Q: The target is the cytochrome c-type heme lyase subunit NrfG from Vibrio.

Target sequence: MPIPDTASPLVSSDHQSTMLDLQNLLTESPNDSESWFKLGQLYMQSLEFDSAATCFNYSIRLSSMPYAGHYAALATALYYQSSQTITPDIQRYLDKALELDSDNDTALQLIASDHFLKANYEEAIRVWTQILDSNRVGLDRVALIEKINQAKGMQ

Starting minibinder: MVKELVNNKELIKEIIKNYSEEELDELLEEMVEELTLKQFMKIAFFVIGLLEENRGNKEKRAKILKFFEKYADAFDIALELAEEDKGWDKEEKQ

Structure prediction before any mutation:
Amino acid sequence: MPIPDTASPLVSSDHQSTMLDLQNLLTESPNDSESWFKLGQLYMQSLEFDSAATCFNYSIRLSSMPYAGHYAALATALYYQSSQTITPDIQRYLDKALELDSDNDTALQLIASDHFLKANYEEAIRVWTQILDSNRVGLDRVALIEKINQAKGMQ
Amino acid sequence: MVKELVNNKELIKEIIKNYSEEELDELLEEMVEELTLKQFMKIAFFVIGLLEENRGNKEKRAKILKFFEKYADAFDIALELAEEDKGWDKEEKQ
């Protein structure tokens, strides 16, 4: 008697299905800025930074009012594309993101992580603390505290 | 001719590998004139997929990114033209 498959992990299967659906949607509606952004986020989850940056760039080009999250996401994809180096272009996008939202979690996370990578532990701690103090819904506060404690241990 | 690109992955790869900048510019101008936005998107997703297929090959990725940069500029023009066809009440021309 065959046993039905009723409990399966769909994480990677669900990820590919969502990506295919977005690509089909964009083929029918190529000017949908929000769908380009979502597709870029899926490419980030797959560590496909070139593809993610391409999608985020188009999302911004198509948006009548790009918001902080747009610029922060593009900056992050470019950062990993350029081997974790903040280039002048990346700095410009981070500045735009923080001008629009001075506590933007994504932008501040990139800045803090770059400081930590460069052994600027005092600055990394300051920026991670700023994220904590923003009290934004959805923050992984445990992870932030762990990063702060790790940087304190490195001093 | 350019419509063949929509369904010919090997032709796209050959173009990326072998075309000069002048040849690419001429091709992309023809694509703006002859392809629909949907056809542009099919090519765009294939080219994005080439980046994924060549993740470890710096030289091939550089060529693909250079092609895609020019392709994206052509797409911006094609998108702008398609939006003009939709809108009648906008101010333009003289």
């Amino acid at each position: 008697m065959p046993i039905p498959d009723t409990a399966s992990p769909l994480v990677s299967s669900d990820h590919q299905s969502t990506m295919l659906d977005l690509q089909n949607l964009l083929t029918e509606s190529p000017n949908d800025s929000e769908s380009w952004f979502k597709l870029g986020q899926l490419y980030m989850q797959s560590l496909e930074f070139d593809s993610a940056a391409t999608c985020f760039n188009y999302s911004i080009r198509l948006s009548s009012m790009p918001y902080a999250g747009h610029y922060a996401a593009l900056a992050t994809a470019l950062y990993y594309q350029s081997s974790q180096t903040i280039t002048p272009d990346i700095q410009r996008y981070l500045d735009k993101a923080l001008e629009l939202d001075s506590d933007n979690d994504t932008a501040l996370q990139l800045i803090a992580s770059d400081h930590f990578l460069k052994a600027n532990y005092e600055e990394a701690i300051r920026v991670w603390t700023q994220i904590l103090d923003s009290n934004r819904v959805g923050l992984d506060r445990v992870a932030l505290i762990e990063k702060i404690n790790q940087a304190k241990g490195m001093q | 001719m350019v419509k063949e690109l929509v369904n010919n992955k090997e032709l796209i790869k050959e173009i990326i590998k072998n075309y000069s900048e002048e040849e690419l510019d001429e091709l992309l101008e023809e694509m703006v004139e002859e392809l629909t936005l949907k056809q542009f998107m099919k090519i765009a997703f294939f080219v994005i997929g080439l980046l994924e297929e060549n993740r470890g090959n710096k030289e091939k990725r550089a060529k693909i990114l250079k092609f895609f940069e020019k392709y994206a500029d052509a797409f911006d023009i094609a998108l702008e033209l398609a939006e003009e066809d939709k809108g009648w009440d906008k101010e333009e021309k003289q």

All structures and binding effects discussed here are computed, not measured.

What happens with R61H and F75W together?

A: The candidate scores below the starting design, which remains the current lead. The binder's Arg61 forms a salt bridge with target Asp50, and its Phe75 rests on target Tyr58. Histidine is shorter than arginine and mostly neutral, while tryptophan needs more room than phenylalanine. Either could hurt, but the model cannot place this candidate reliably.

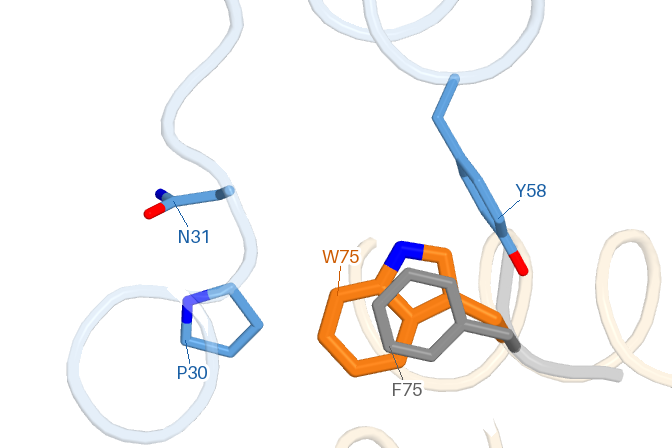
F75W near target Pro30, Asn31 and Tyr58, with the old side chain gray, the new one orange and target residues blue. Only one of the repeated predictions is pictured each time, with dashes for its possible hydrogen bonds; the description keeps to bonds found in a majority of the models.

Q: What about E83N?

A: It comes out about level, so the current lead stays. Binder Glu83 only grazes target Asn31, and asparagine finds no lasting partner. This charge seems to matter little.

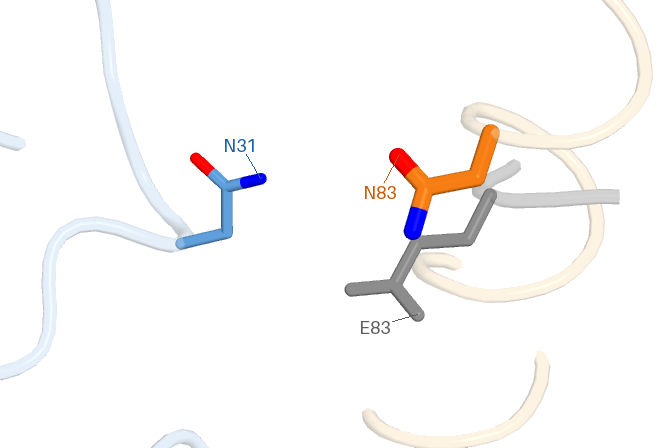
E83N near target Asn31.

Q: And F40L with I48F?

A: The pair comes out ahead in the prediction and becomes the current lead. In the binder's fourth helix, Ile48 touches only target Tyr43, whereas Phe48 reaches Trp36, Tyr43, Ser51, Thr54 and Cys55. The ring plausibly fills space that isoleucine leaves open. Position 40 has no stable target contact either way, but neither edit is tested alone.

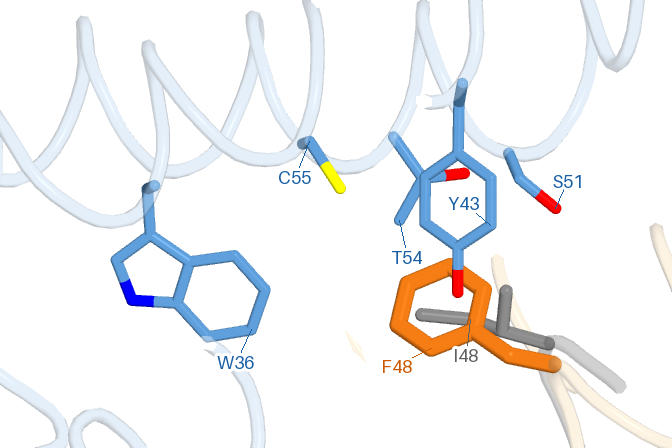
I48F with target Trp36, Tyr43, Ser51, Thr54 and Cys55.

Q: How does F45N fare?

A: It scores far below the current lead. Binder Phe45 lies against target Gln23, Leu26 and Leu39. A small, polar asparagine probably covers those leucines poorly, though no dependable binding arrangement emerges to show it.

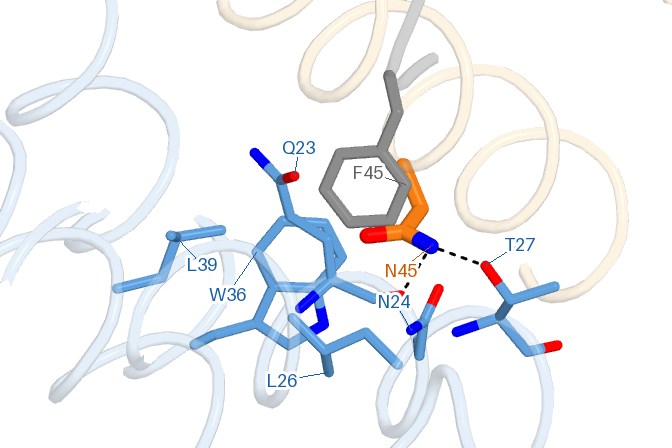
F45N near target Gln23, Leu26, Trp36 and Leu39.

Q: And F45E?

A: This too falls far behind in the prediction, with its placement uncertain. Glutamate would bring a charge against the target's leucines, where shedding water is likely costly.

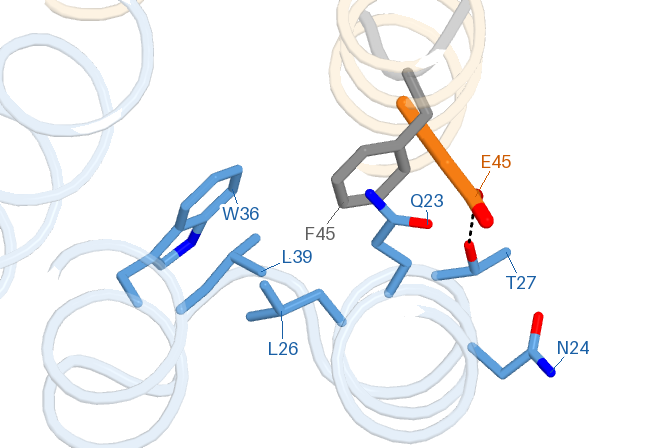
F45E near target Gln23, Leu26, Trp36 and Leu39.

Q: What does M41N do?

A: The candidate scores far below the current lead. Binder Met41 spreads over target Leu26, Thr27, Pro30 and Trp36. Asparagine's position is unresolved, but it lacks the reach and nonpolar character that seem to suit this patch.

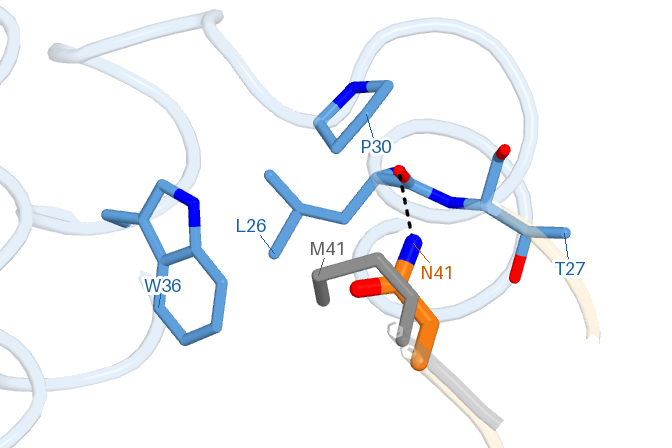
M41N with target Leu26, Thr27, Pro30 and Trp36.

Q: What about F45L?

A: It comes out behind in the prediction, though by less than asparagine or glutamate, and again cannot be placed reliably. Leucine keeps the hydrophobicity but gives up the ring. Together, the three variants suggest that the surface around target Leu26 wants a side chain both nonpolar and broad.

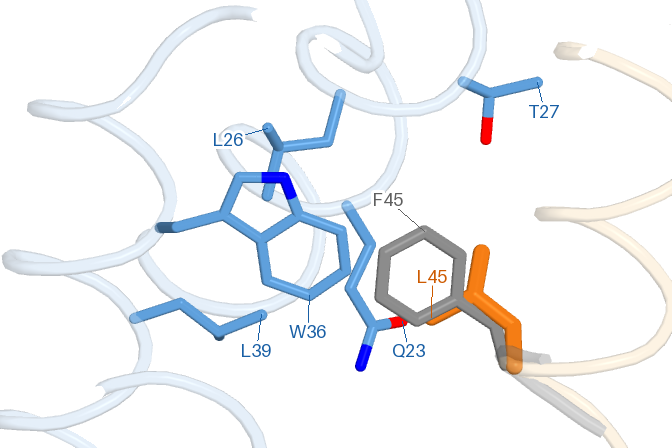
F45L laid onto the earlier pose, near target Gln23, Leu26, Trp36 and Leu39.

Q: And M41F with D76P?

A: Together they score far below the current lead, with no trustworthy pose. A rigid ring may not fit where Met41 bends against target Pro30 and Trp36. Proline cannot keep Asp76's salt bridge to target Arg61 and may kink the binder's fifth helix. Either edit could be responsible.

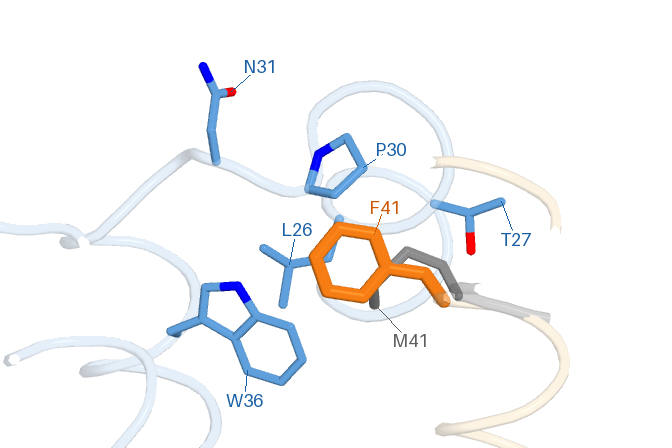
M41F laid onto the earlier pose, near target Leu26, Thr27, Pro30 and Trp36.

Q: How does L27I do?

A: It scores above the current lead and replaces it. Neither residue at this position in the binder's third helix holds a target contact. Elsewhere, binder Phe45 picks up target Trp36, Leu51 meets Asp50 and Phe68 meets Thr54, while Phe75 leaves Tyr58. Altered packing within the binder is possible, but the contacts establish no cause.

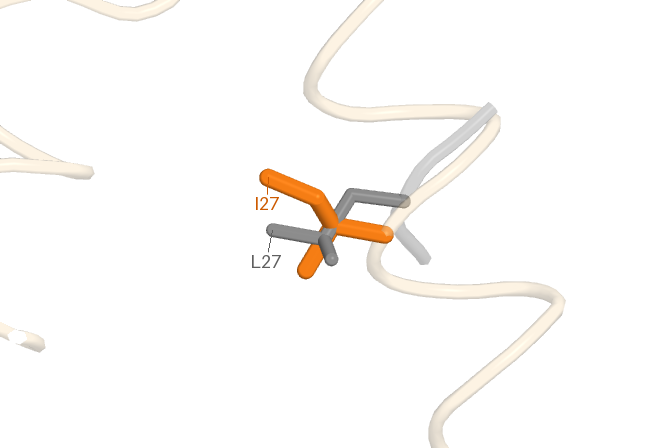
L27I, with no target residue close enough to draw.

Q: What about L37P with F75L?

A: The prediction puts this candidate ahead, and both edits carry forward. Binder Leu37's contact with target Pro30 disappears with proline. Phe75, by now against target Pro30 and Trp36, gives way to a leucine on Tyr58. Binder Asp76 also gains a hydrogen bond to that tyrosine, and Arg55 one to the backbone of target Ser46, though Phe48 loses target Trp36. The fifth helix may sit better, but the credit cannot be divided.

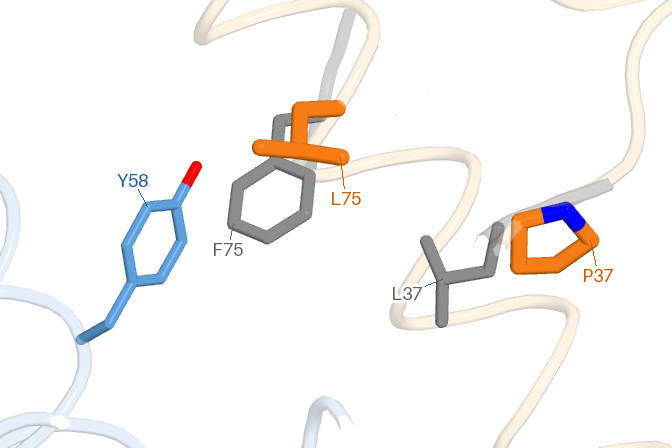
F75L and L37P with target Tyr58, the old binder laid onto the new pose.

Q: And L51K?

A: It scores far below the current lead. Binder Leu51 only brushes target Glu48 and Ser51, while lysine forms a salt bridge with Asp50 and a hydrogen bond to Ser51. However, binder Met41 loses target Leu26 and Thr27. The new polar bonds may not repay that lost packing and the cost of taking lysine out of water.

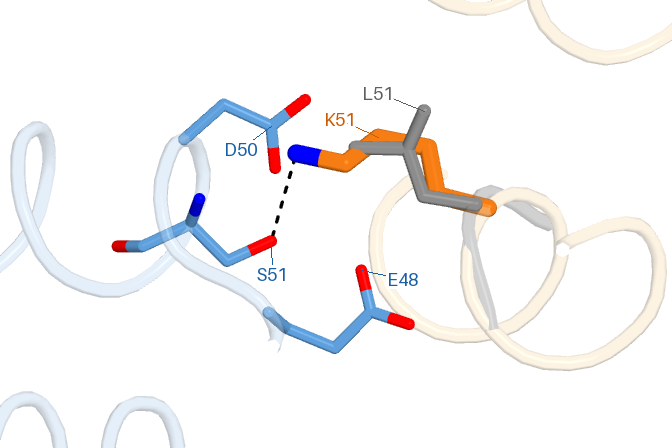
L51K with target Glu48, Asp50 and Ser51.

Q: What happens with G49K?

A: The candidate comes out ahead in the prediction and becomes the current lead. Neither residue has a stable target contact, but the binder shifts. Its Lys38 trades target Thr27 and Glu28, salt bridge included, for Pro30 and Asn31, and its Met41 also reaches Asn31. Replacing flexible glycine may steady the fourth helix, though the contacts alone do not explain the gain.

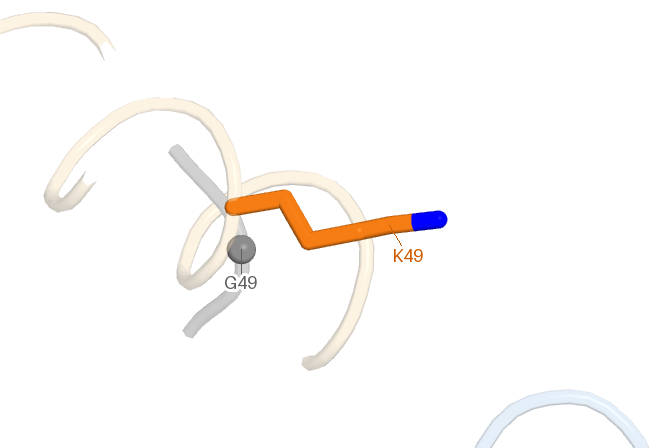
G49K, the old binder laid onto the new pose, with no target residue close enough to draw.

Q: And A44L?

A: That scores far below the current lead. Binder Ala44 has no lasting target contact, whereas leucine presses on target Trp36. The binder moves, with Lys38 returning to target Thr27 and Glu28, and Met41 leaving Asn31. The extra bulk probably pushes it out of its preferred seat.

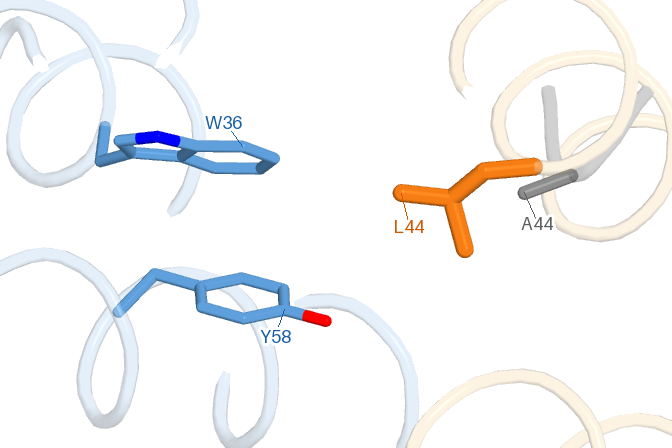
A44L near target Trp36 and Tyr58, the old binder laid onto the new pose.

Q: How does A72L fare?

A: It ends up far behind in the prediction. Binder Ala72 nestles against target Tyr58 and Arg61, with backbone hydrogen bonds to both. Leucine only skims Tyr58, and the pose changes. A small side chain seems necessary for the backbone to come this close.

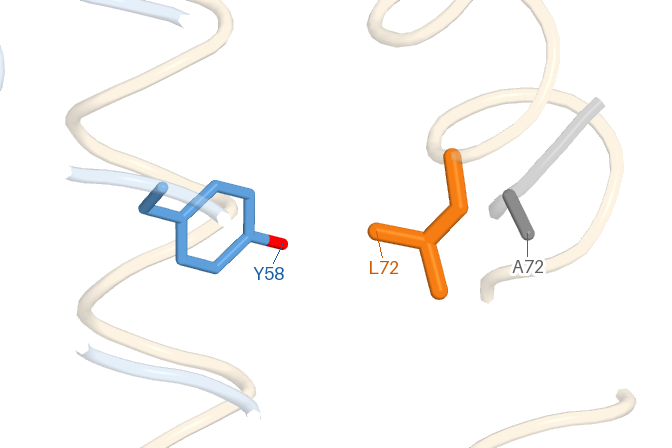
A72L near target Tyr58, the old binder laid onto the new pose.

Q: What about F68A with E69D?

A: This pair scores far below the current lead. Binder Phe68 covers target Thr54 and Tyr58, with a backbone hydrogen bond to the latter, while alanine hardly reaches either. Binder Tyr71 and Leu75 also lose Tyr58. Glu69 has no regular partner, and aspartate merely grazes target Asn57. The missing ring is the likelier cause, but it is not isolated.

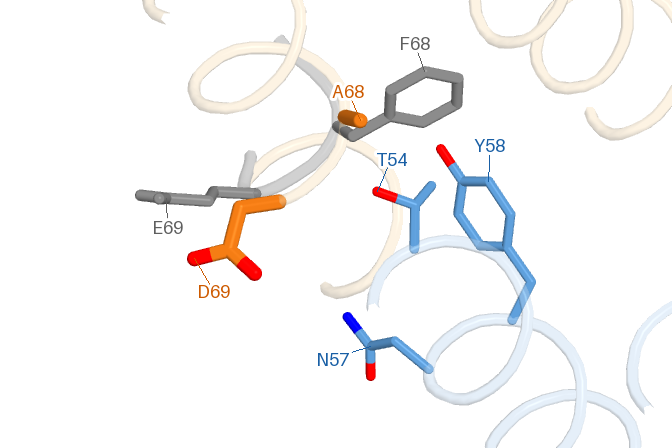
F68A and E69D with target Thr54, Asn57 and Tyr58.

Q: And M41V with E52K?

A: The prediction leaves it far behind, and the binder shifts. Its Met41 spans target Pro30, Asn31, Trp36, Tyr58 and Leu62, but the shorter valine keeps only Pro30. Binder Glu52 hydrogen-bonds to target Gln23 and Tyr43, whereas lysine simply rests against Glu48. Both losses could contribute.

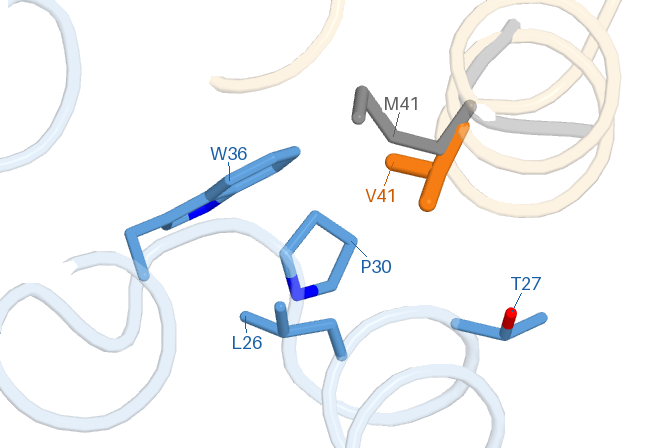
M41V near target Leu26, Thr27, Pro30 and Trp36, the old binder laid onto the new pose.

Q: Which design is best overall?

A: The one carrying L27I, L37P, F40L, I48F, G49K and F75L. It scores far above the start, with a confidently predicted interface.

Final sequence: MVKELVNNKELIKEIIKNYSEEELDEILEEMVEELTPKQLMKIAFFVFKLLEENRGNKEKRAKILKFFEKYADALDIALELAEEDKGWDKEEKQ

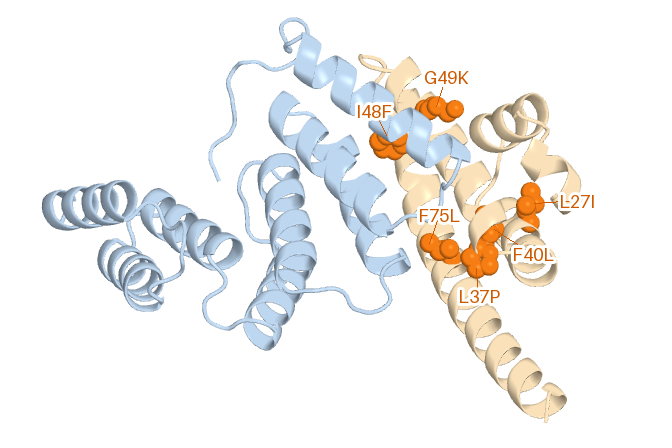
The final complex, with the target pale blue, the binder pale orange and changed side chains as orange spheres.

Q: What does this target want from a binder?

A: The predictions favor a nonpolar core presented by two helices. On one, long, flexible Met41 covers target Pro30 and Trp36, aromatic Phe45 covers Leu26, and Phe48 fits between Trp36, Tyr43 and Cys55. On the other, Phe68, Tyr71, Ala72 and Leu75 gather around target Tyr58.

Polar contacts border that core: binder Glu52 with target Gln23 and Tyr43, binder Arg55 and Arg61 with target Glu48 and Asp50 respectively, and binder Asp73 and Asp76 with target Arg61. Support for these, and for Phe48, Phe68 and Leu75, comes only from modelled contacts or paired edits.

Away from the contact surface, the predictions prefer isoleucine to leucine at binder position 27 and lysine to glycine at 49. They disfavor short polar residues at 41, loss of the ring at 45, added bulk at 44 or 72, and lysine at 51, even though it makes a salt bridge.